# Reading a minibinder interface on an ArnR1-like domain

The binder covered a mostly helical surface, with adjoining loops, on the ArnR1-like winged helix-turn-helix domain-containing protein from an unclassified Methanothrix. This surface combined exposed aromatic and aliphatic side chains with polar and basic ones. All structures and outcomes here were computed by modelling, and none was measured.

Target sequence: MSLKRDKLDIICEILQRCVDGATKTSIVYKVNLNFRTVNPYLDLLMARGFLEMVPGSVKFYKTSPKGMKLLDELRSINADLKEIAESELVP

Starting minibinder, 90 residues: SNNFRQAFELADGQKETVKIGDKDATVEVEVKDGYFVVTVTVGSVTLIFKLKDDGEEELKENSFRLDGKKYSVQVMPEADFVAILIQVVQ

Here is the predicted structure of the unmutated complex.
């Protein structure tokens, strides 16, 4: 069994965490990352319009409407794959 | 302890205590002379980080050993607090 998540799993978890807004600390903790490894994901998601940063003394990252659509699509794909993985095709 | 992982945000004058194994670890933040001074103590270990209080997110990292395990401490300043992650590493 693989012990590593792929990048798409991490992206999905970040988008989900940020639906109602999350601090970088919360993302790092809840997505099981660290302050060094989280930045490339946040930068990419913001550059592509999936995530927005609300500036202030406490910076919040919030999943944009475009990010919500991507999250819904990822969830649908994951649900289909889970159904396939739980099938009786392999005894 | 094999999966120890804690994160917190501490402003000037704030302190957090967490249990690592059977020992209490204390994390304390104080602003002095334009720096966040972050002090981590556990057992006989003391780590001190100085982070400019200038709005930049300059990450600093160090490690310590306790009871045969290695722990990473990452600290990152924000505008009004320091974000801290302590975790066991392999």
């Amino acid at each position: 069994m693989s012990l590593k998540r792929d990048k798409l799993d991490i992206i999905c978890e970040i988008l989900q965490r940020c639906v109602d807004g999350a601090t970088k600390t919360s993302i790092v903790y809840k997505v099981n990352l660290n302050f060094r490894t989280v930045n490339p994901y946040l930068d990419l998601l913001m550059a592509r319009g999936f995530l927005e940063m609300v500036p202030g003394s406490v910076k919040f990252y919030k999943t944009s409407p475009k990010g919500m659509k991507l999250l819904d699509e990822l969830r649908s794909i994951n649900a289909d794959l889970k159904e396939i993985a739980e099938s009786e095709l392999v005894p | 302890s094999n999966n120890f992982r804690q994160a917190f945000e501490l402003a000037d004058g704030q302190k957090e205590t967490v249990k690592i194994g059977d020992k209490d670890a204390t994390v304390e933040v104080e602003v002095k002379d334009g720096y966040f001074v972050v002090t981590v103590t556990v057992g006989s270990v003391t780590l001190i980080f100085k982070l400019k209080d200038d709005g930049e997110e300059e990450l600093k990292e160090n490690s310590f050993r306790l009871d045969g395990k290695k722990y990473s401490v990452q600290v990152m300043p924000e505008a009004d607090f320091v974000a801290i992650l302590i975790q066991v590493v392999q």

The binder presented a face of strands and loops. Its L59, Q74, M76, A83 and L85 surrounded target F35, while its E57 and E61 paired with basic target residues. Every mutation below was in the binder, and each mutant was compared with the incumbent, the best design up to that point.

## 1. D80H, A83M and L85W

Loop residue D80 grazed target S57. On strand 8, A83 rested against target F35, and L85 against N34 and F35.

The mutant was a far poorer predicted binder, with no reliable placement on the target. Two enlarged side chains may have crowded F35, although the three mutations could not be separated.

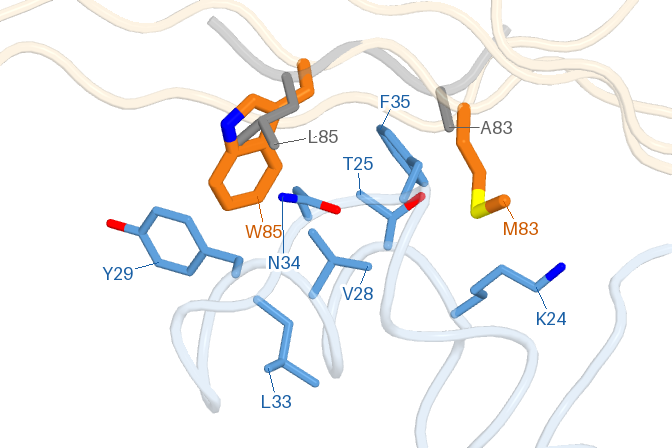
L85W and A83M near target N34 and F35, with old side chains gray, new ones orange and target residues blue. Each close-up shows one of several predicted models, with close polar atoms joined by dashes; a bond that most other predictions lack is treated as absent in the text.

## 2. R5L, L85N and Q87N

R5, on strand 1, hydrogen-bonded to target N32 and the backbone of V28 and L33. L85 lay against target N34 and F35, and nearby Q87 brushed N34.

Predicted affinity was much lower, and the binding mode became uncertain. Asparagine at 85 may have been too short and polar to cover the F35 ring, but it was not tested alone.

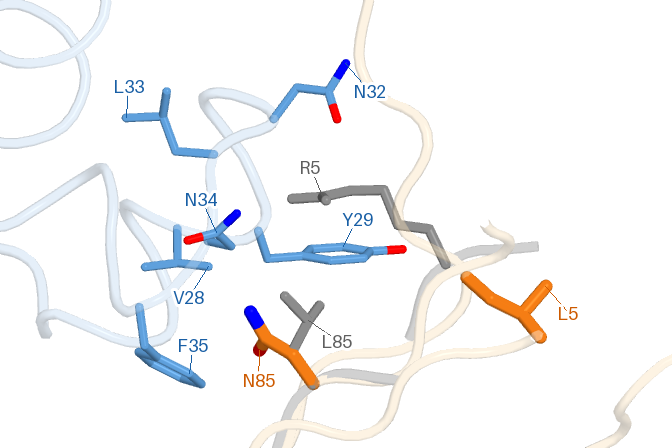
L85N and R5L near target V28, N32 and F35, with the mutant laid onto the earlier design's pose.

## 3. R5Y, Q74N and A83I

R5 bonded to the target around N32, and A83 touched target F35. Q74, on strand 7, contacted target N34 and F35 and hydrogen-bonded to the F35 backbone.

These mutations were predicted to impair binding severely, leaving no convincing complex. Asparagine, one carbon shorter than glutamine, might not have reached that backbone, though either other change could have been responsible.

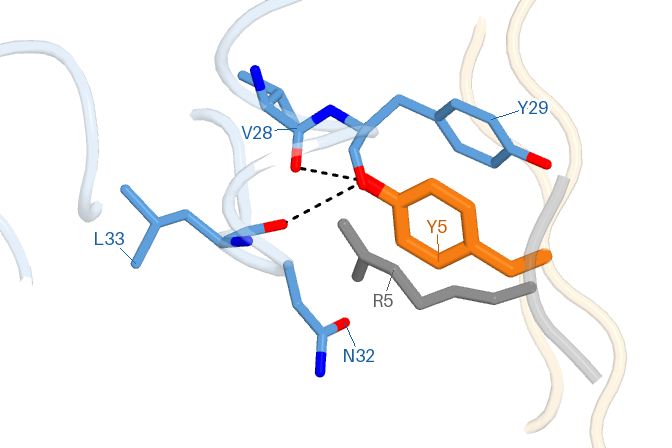
R5Y beside target V28, Y29, N32 and L33.

## 4. R5P, E78Q and L85Q

R5 supplied hydrogen bonds around target N32, E78 on strand 7 only just reached target K59, and L85 covered N34 and F35.

The predicted effect was strongly negative, with no dependable docking. Proline lacks a backbone NH and may have disturbed strand 1, while glutamine at 85 replaced a hydrophobic contact with a polar group.

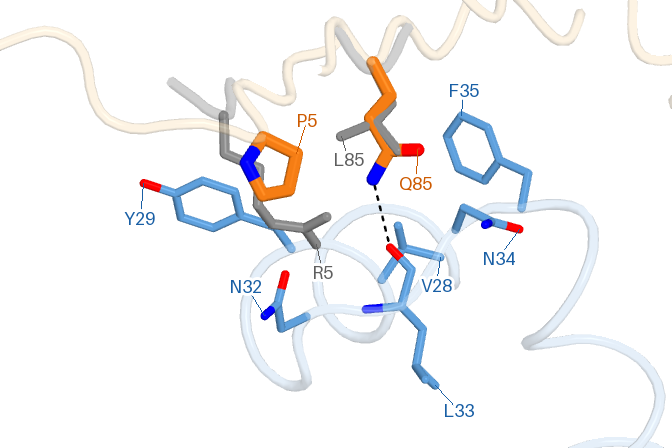
L85Q and R5P near target V28, N32 and F35.

## 5. E57P and I84T

Loop residue E57 formed salt bridges with target K24 and K59. I84, on strand 8, had only marginal contact with target F35.

The pair was predicted to destabilize the complex greatly, and no clear arrangement emerged. Proline may have constrained the loop, or threonine may have weakened the binder's own hydrophobic packing.

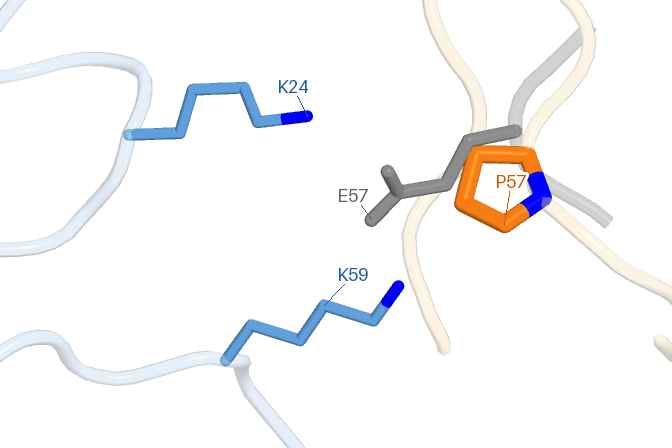
E57P near target K24 and K59.

## 6. L59E and E61D

Loop residue L59 leaned on target F35 and R36, while E61, on strand 6, formed a salt bridge with R36.

Predicted affinity fell sharply, and the binder had no settled position. Extra negative charge near an arginine was not enough: glutamate probably suited the F35 ring poorly, and the shorter aspartate may have missed R36.

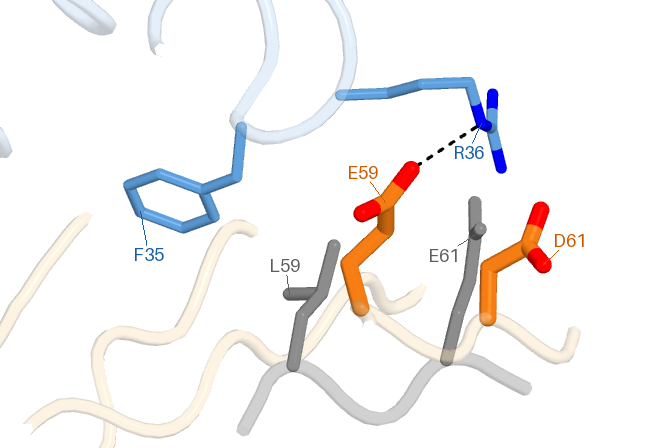
L59E and E61D beside target F35 and R36.

## 7. A83V

The methyl group of A83 touched target F35.

This single mutation was predicted to impair binding greatly, with no trustworthy model of the complex. Valine branches immediately beside the backbone, as did isoleucine in mutant 3, so the problem may have been the position of the added bulk.

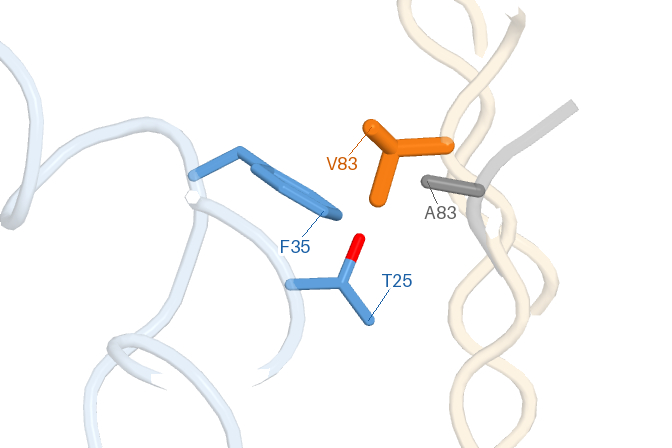
A83V beside target T25 and F35.

## 8. R5I, L59Q and A79S

R5 bonded to target N32 and nearby backbone, L59 contacted target F35 and R36, and loop residue A79 rested on target S57.

The mutant was a much poorer predicted binder and could not be placed with confidence. As in mutant 6, position 59 had become polar beside F35, a plausible but unisolated cause.

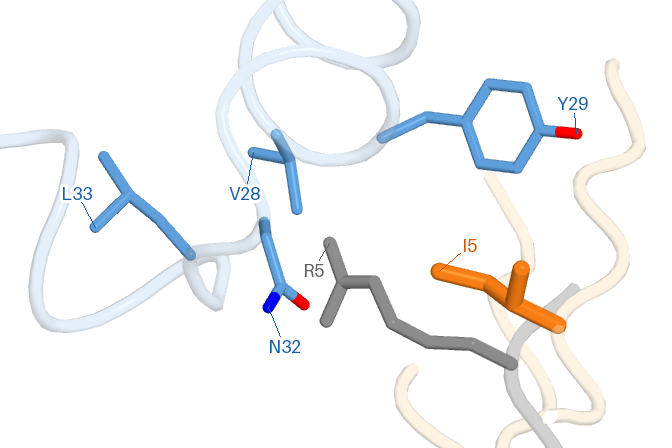
R5I beside target V28, Y29, N32 and L33.

## 9. E57R

E57 paired its negative charge with target K24 and K59.

Predicted affinity was lower. The arginine contacted target N39 and formed a salt bridge with D43, but it also brought positive charge close to K24. One new ion pair apparently did not offset that repulsion and the loss of two others. The starting design remained the incumbent.

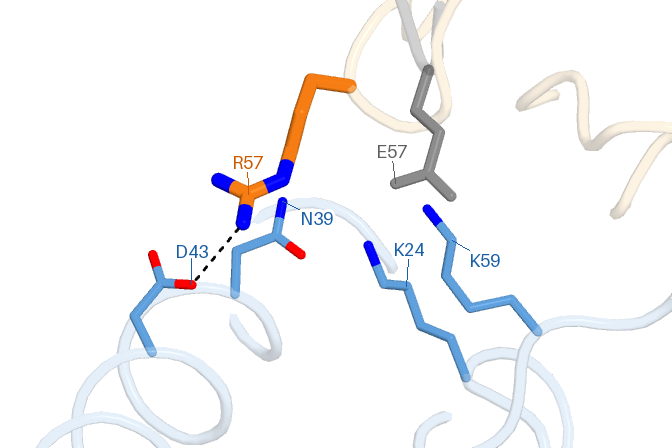
E57R among target K24, N39, D43 and K59.

## 10. F81V

F81, on strand 8, lay against V58 in a target loop.

The mutation was predicted to improve binding, and this mutant became the incumbent. Valine kept the V58 contact. Elsewhere, binder E9 gained a hydrogen bond to target T23, and binder E78 settled against K24 and formed a salt bridge with it. Removing the bulky ring may have let these neighbouring groups approach the target more closely.

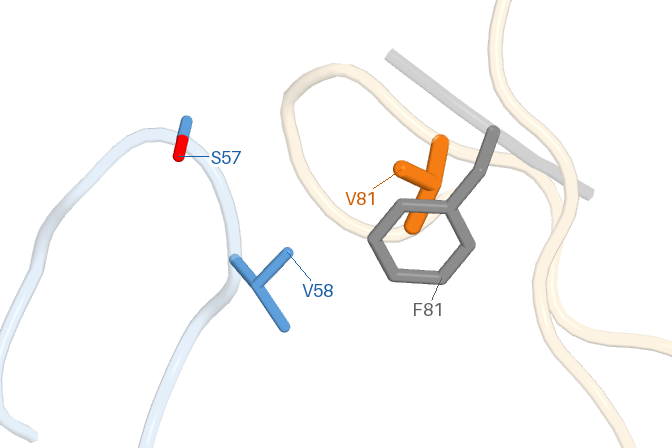
F81V beside target S57 and V58.

## 11. R5M and L59V

In the new incumbent, R5 hydrogen-bonded to target N32 and the backbone of V28, Y29 and L33. L59 contacted target F35 and R36.

The predicted effect was positive, and both mutations were carried forward. M5 lay along target V28, Y29 and N32, V59 retained both contacts, and binder A7 shifted from target Y29 to T25.

The arginine's hydrogen bonds were therefore dispensable in this combination. Flexible, unbranched methionine may have fitted the nonpolar surface, while valine kept position 59 hydrophobic. Neither could be credited alone.

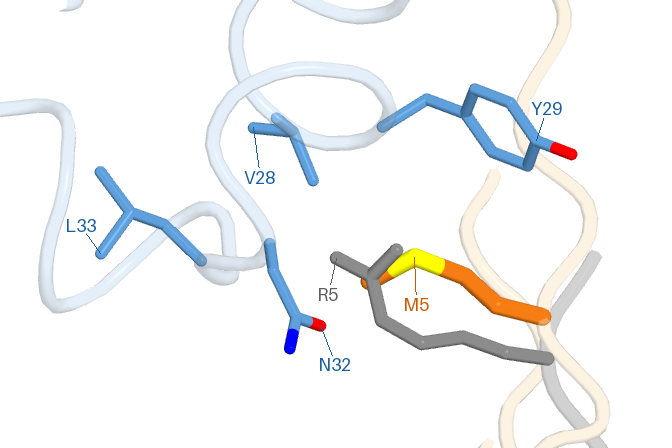
R5M beside target V28, Y29, N32 and L33.

## 12. E57G, A83L and Q87V

E57 formed salt bridges with target K24 and K59, A83 touched F35, and Q87 skimmed L33 and N34.

Together these mutations were predicted to stabilize the complex, and all three entered the incumbent. L83 reached target K24 and T25 as well as F35. G57 only brushed N39, V87 made no lasting contact, and binder E56 picked up a salt bridge to K59.

Leucine branches farther from the backbone than valine or isoleucine and may have filled space they could not. However, methionine had fared badly here in mutant 1, and both the background and the accompanying mutations differed. Binder E56 and E78 probably covered the charge pairing lost with E57.

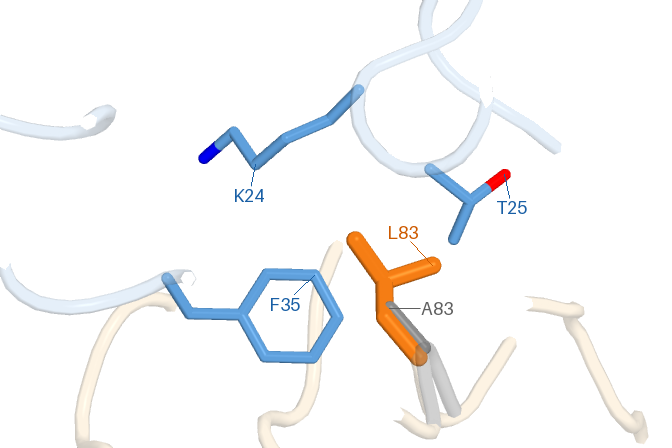
A83L among target K24, T25 and F35.

## 13. M76W and E78D

On strand 7, M76 contacted target K24 and F35. E78 now lay against K24 and K59, with a salt bridge to K24 and a hydrogen bond to target Y61.

Predicted affinity was far lower, with no well-defined binding mode. Tryptophan may have overfilled the space beside F35, or aspartate may have fallen short of its partners despite keeping the charge.

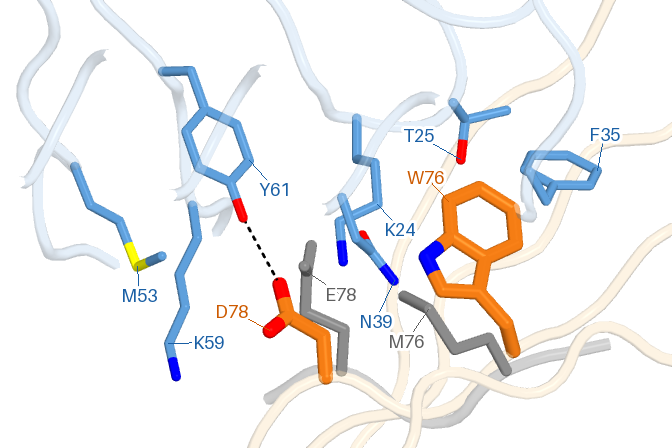
E78D and M76W near target K24, F35, K59 and Y61.

## 14. E61L, E78I and D80N

E61 paired with target R36, and E78 engaged target K24, K59 and Y61. D80 rested on target S57, the two backbones sharing a hydrogen bond.

The mutant was a far poorer predicted binder, without a credible docked structure. Removing three negative charges, two of them in salt bridges, probably spoiled the match to this basic surface.

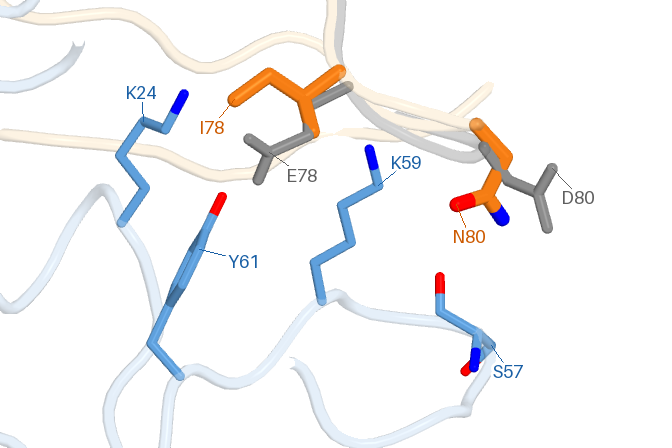
E78I and D80N near target K24, S57, K59 and Y61.

## 15. Q74K

Q74 lay against target N34 and F35 and hydrogen-bonded to the F35 backbone.

This change alone was predicted to destabilize the complex severely, leaving the binder's position unresolved. Lysine cannot accept a hydrogen bond as an amide can, and it would add positive charge near target R36. With asparagine also faring poorly in mutant 3, both the reach and the chemistry of glutamine may have mattered.

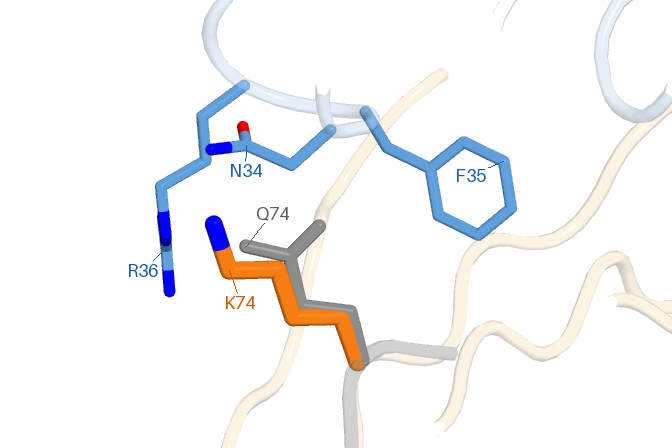
Q74K near target N34, F35 and R36, with the mutant laid onto the earlier design's pose.

## 16. A7K and I84V

A7, on strand 1, sat against target T25, while I84 made only glancing contact with F35.

The predicted effect was strongly negative, and no reliable complex emerged. A long, charged lysine probably fitted poorly against the target helix, although a contribution from I84V could not be excluded.

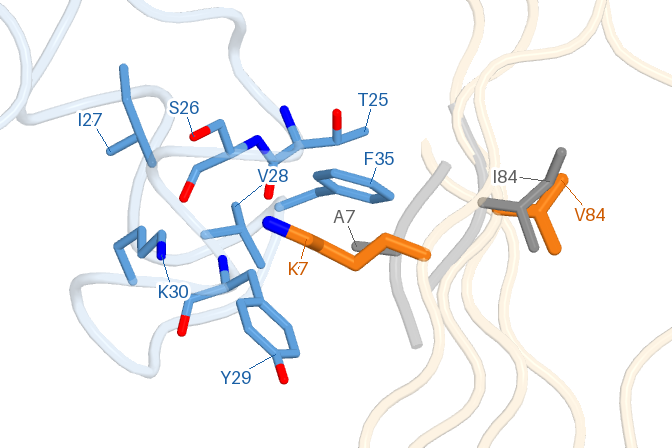
A7K and I84V near target T25, Y29 and F35, with the mutant laid onto the earlier design's pose.

## The final design and what the target favored

Mutant 12 was the best design overall, carrying R5M, E57G, L59V, F81V, A83L and Q87V. It was a far better predicted binder than the start, with a confidently modelled interface.

Final sequence: SNNFMQAFELADGQKETVKIGDKDATVEVEVKDGYFVVTVTVGSVTLIFKLKDDGEGEVKENSFRLDGKKYSVQVMPEADVVLILIVVVQ

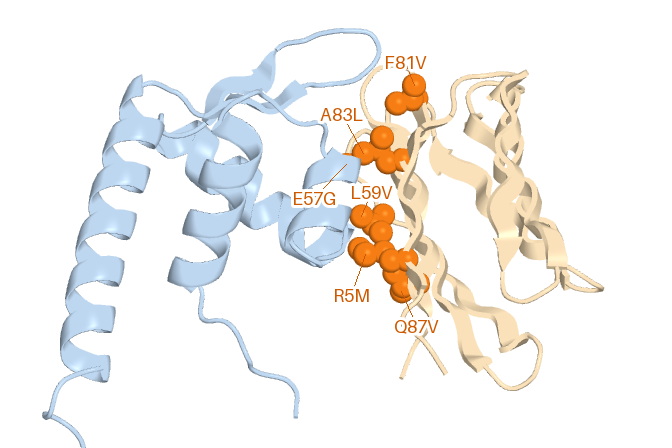
The final complex, with the target pale blue, the binder pale orange and side chains that differ from the start as orange spheres.

The predictions favored a closely fitted nonpolar cluster around target F35, formed by binder V59, M76, L83 and L85, with Q74 bonding to the F35 backbone. Beside it, they favored M5 against target V28 and Y29, small A7 against T25, and compact V81 against V58. At the edges, they favored glutamates: binder E56 for target K59, E61 for R36, E78 for K24 and Y61, and E9 for T23 and T25.

The clearest things to avoid, each isolated by a single mutation, were arginine at binder position 57, lysine at 74 and valine at 83. Combined mutants also argued, less firmly, against polar residues at 59 or 85, tryptophan beside target F35, a long side chain at 7, and shortening or removing the acids at 61 and 78.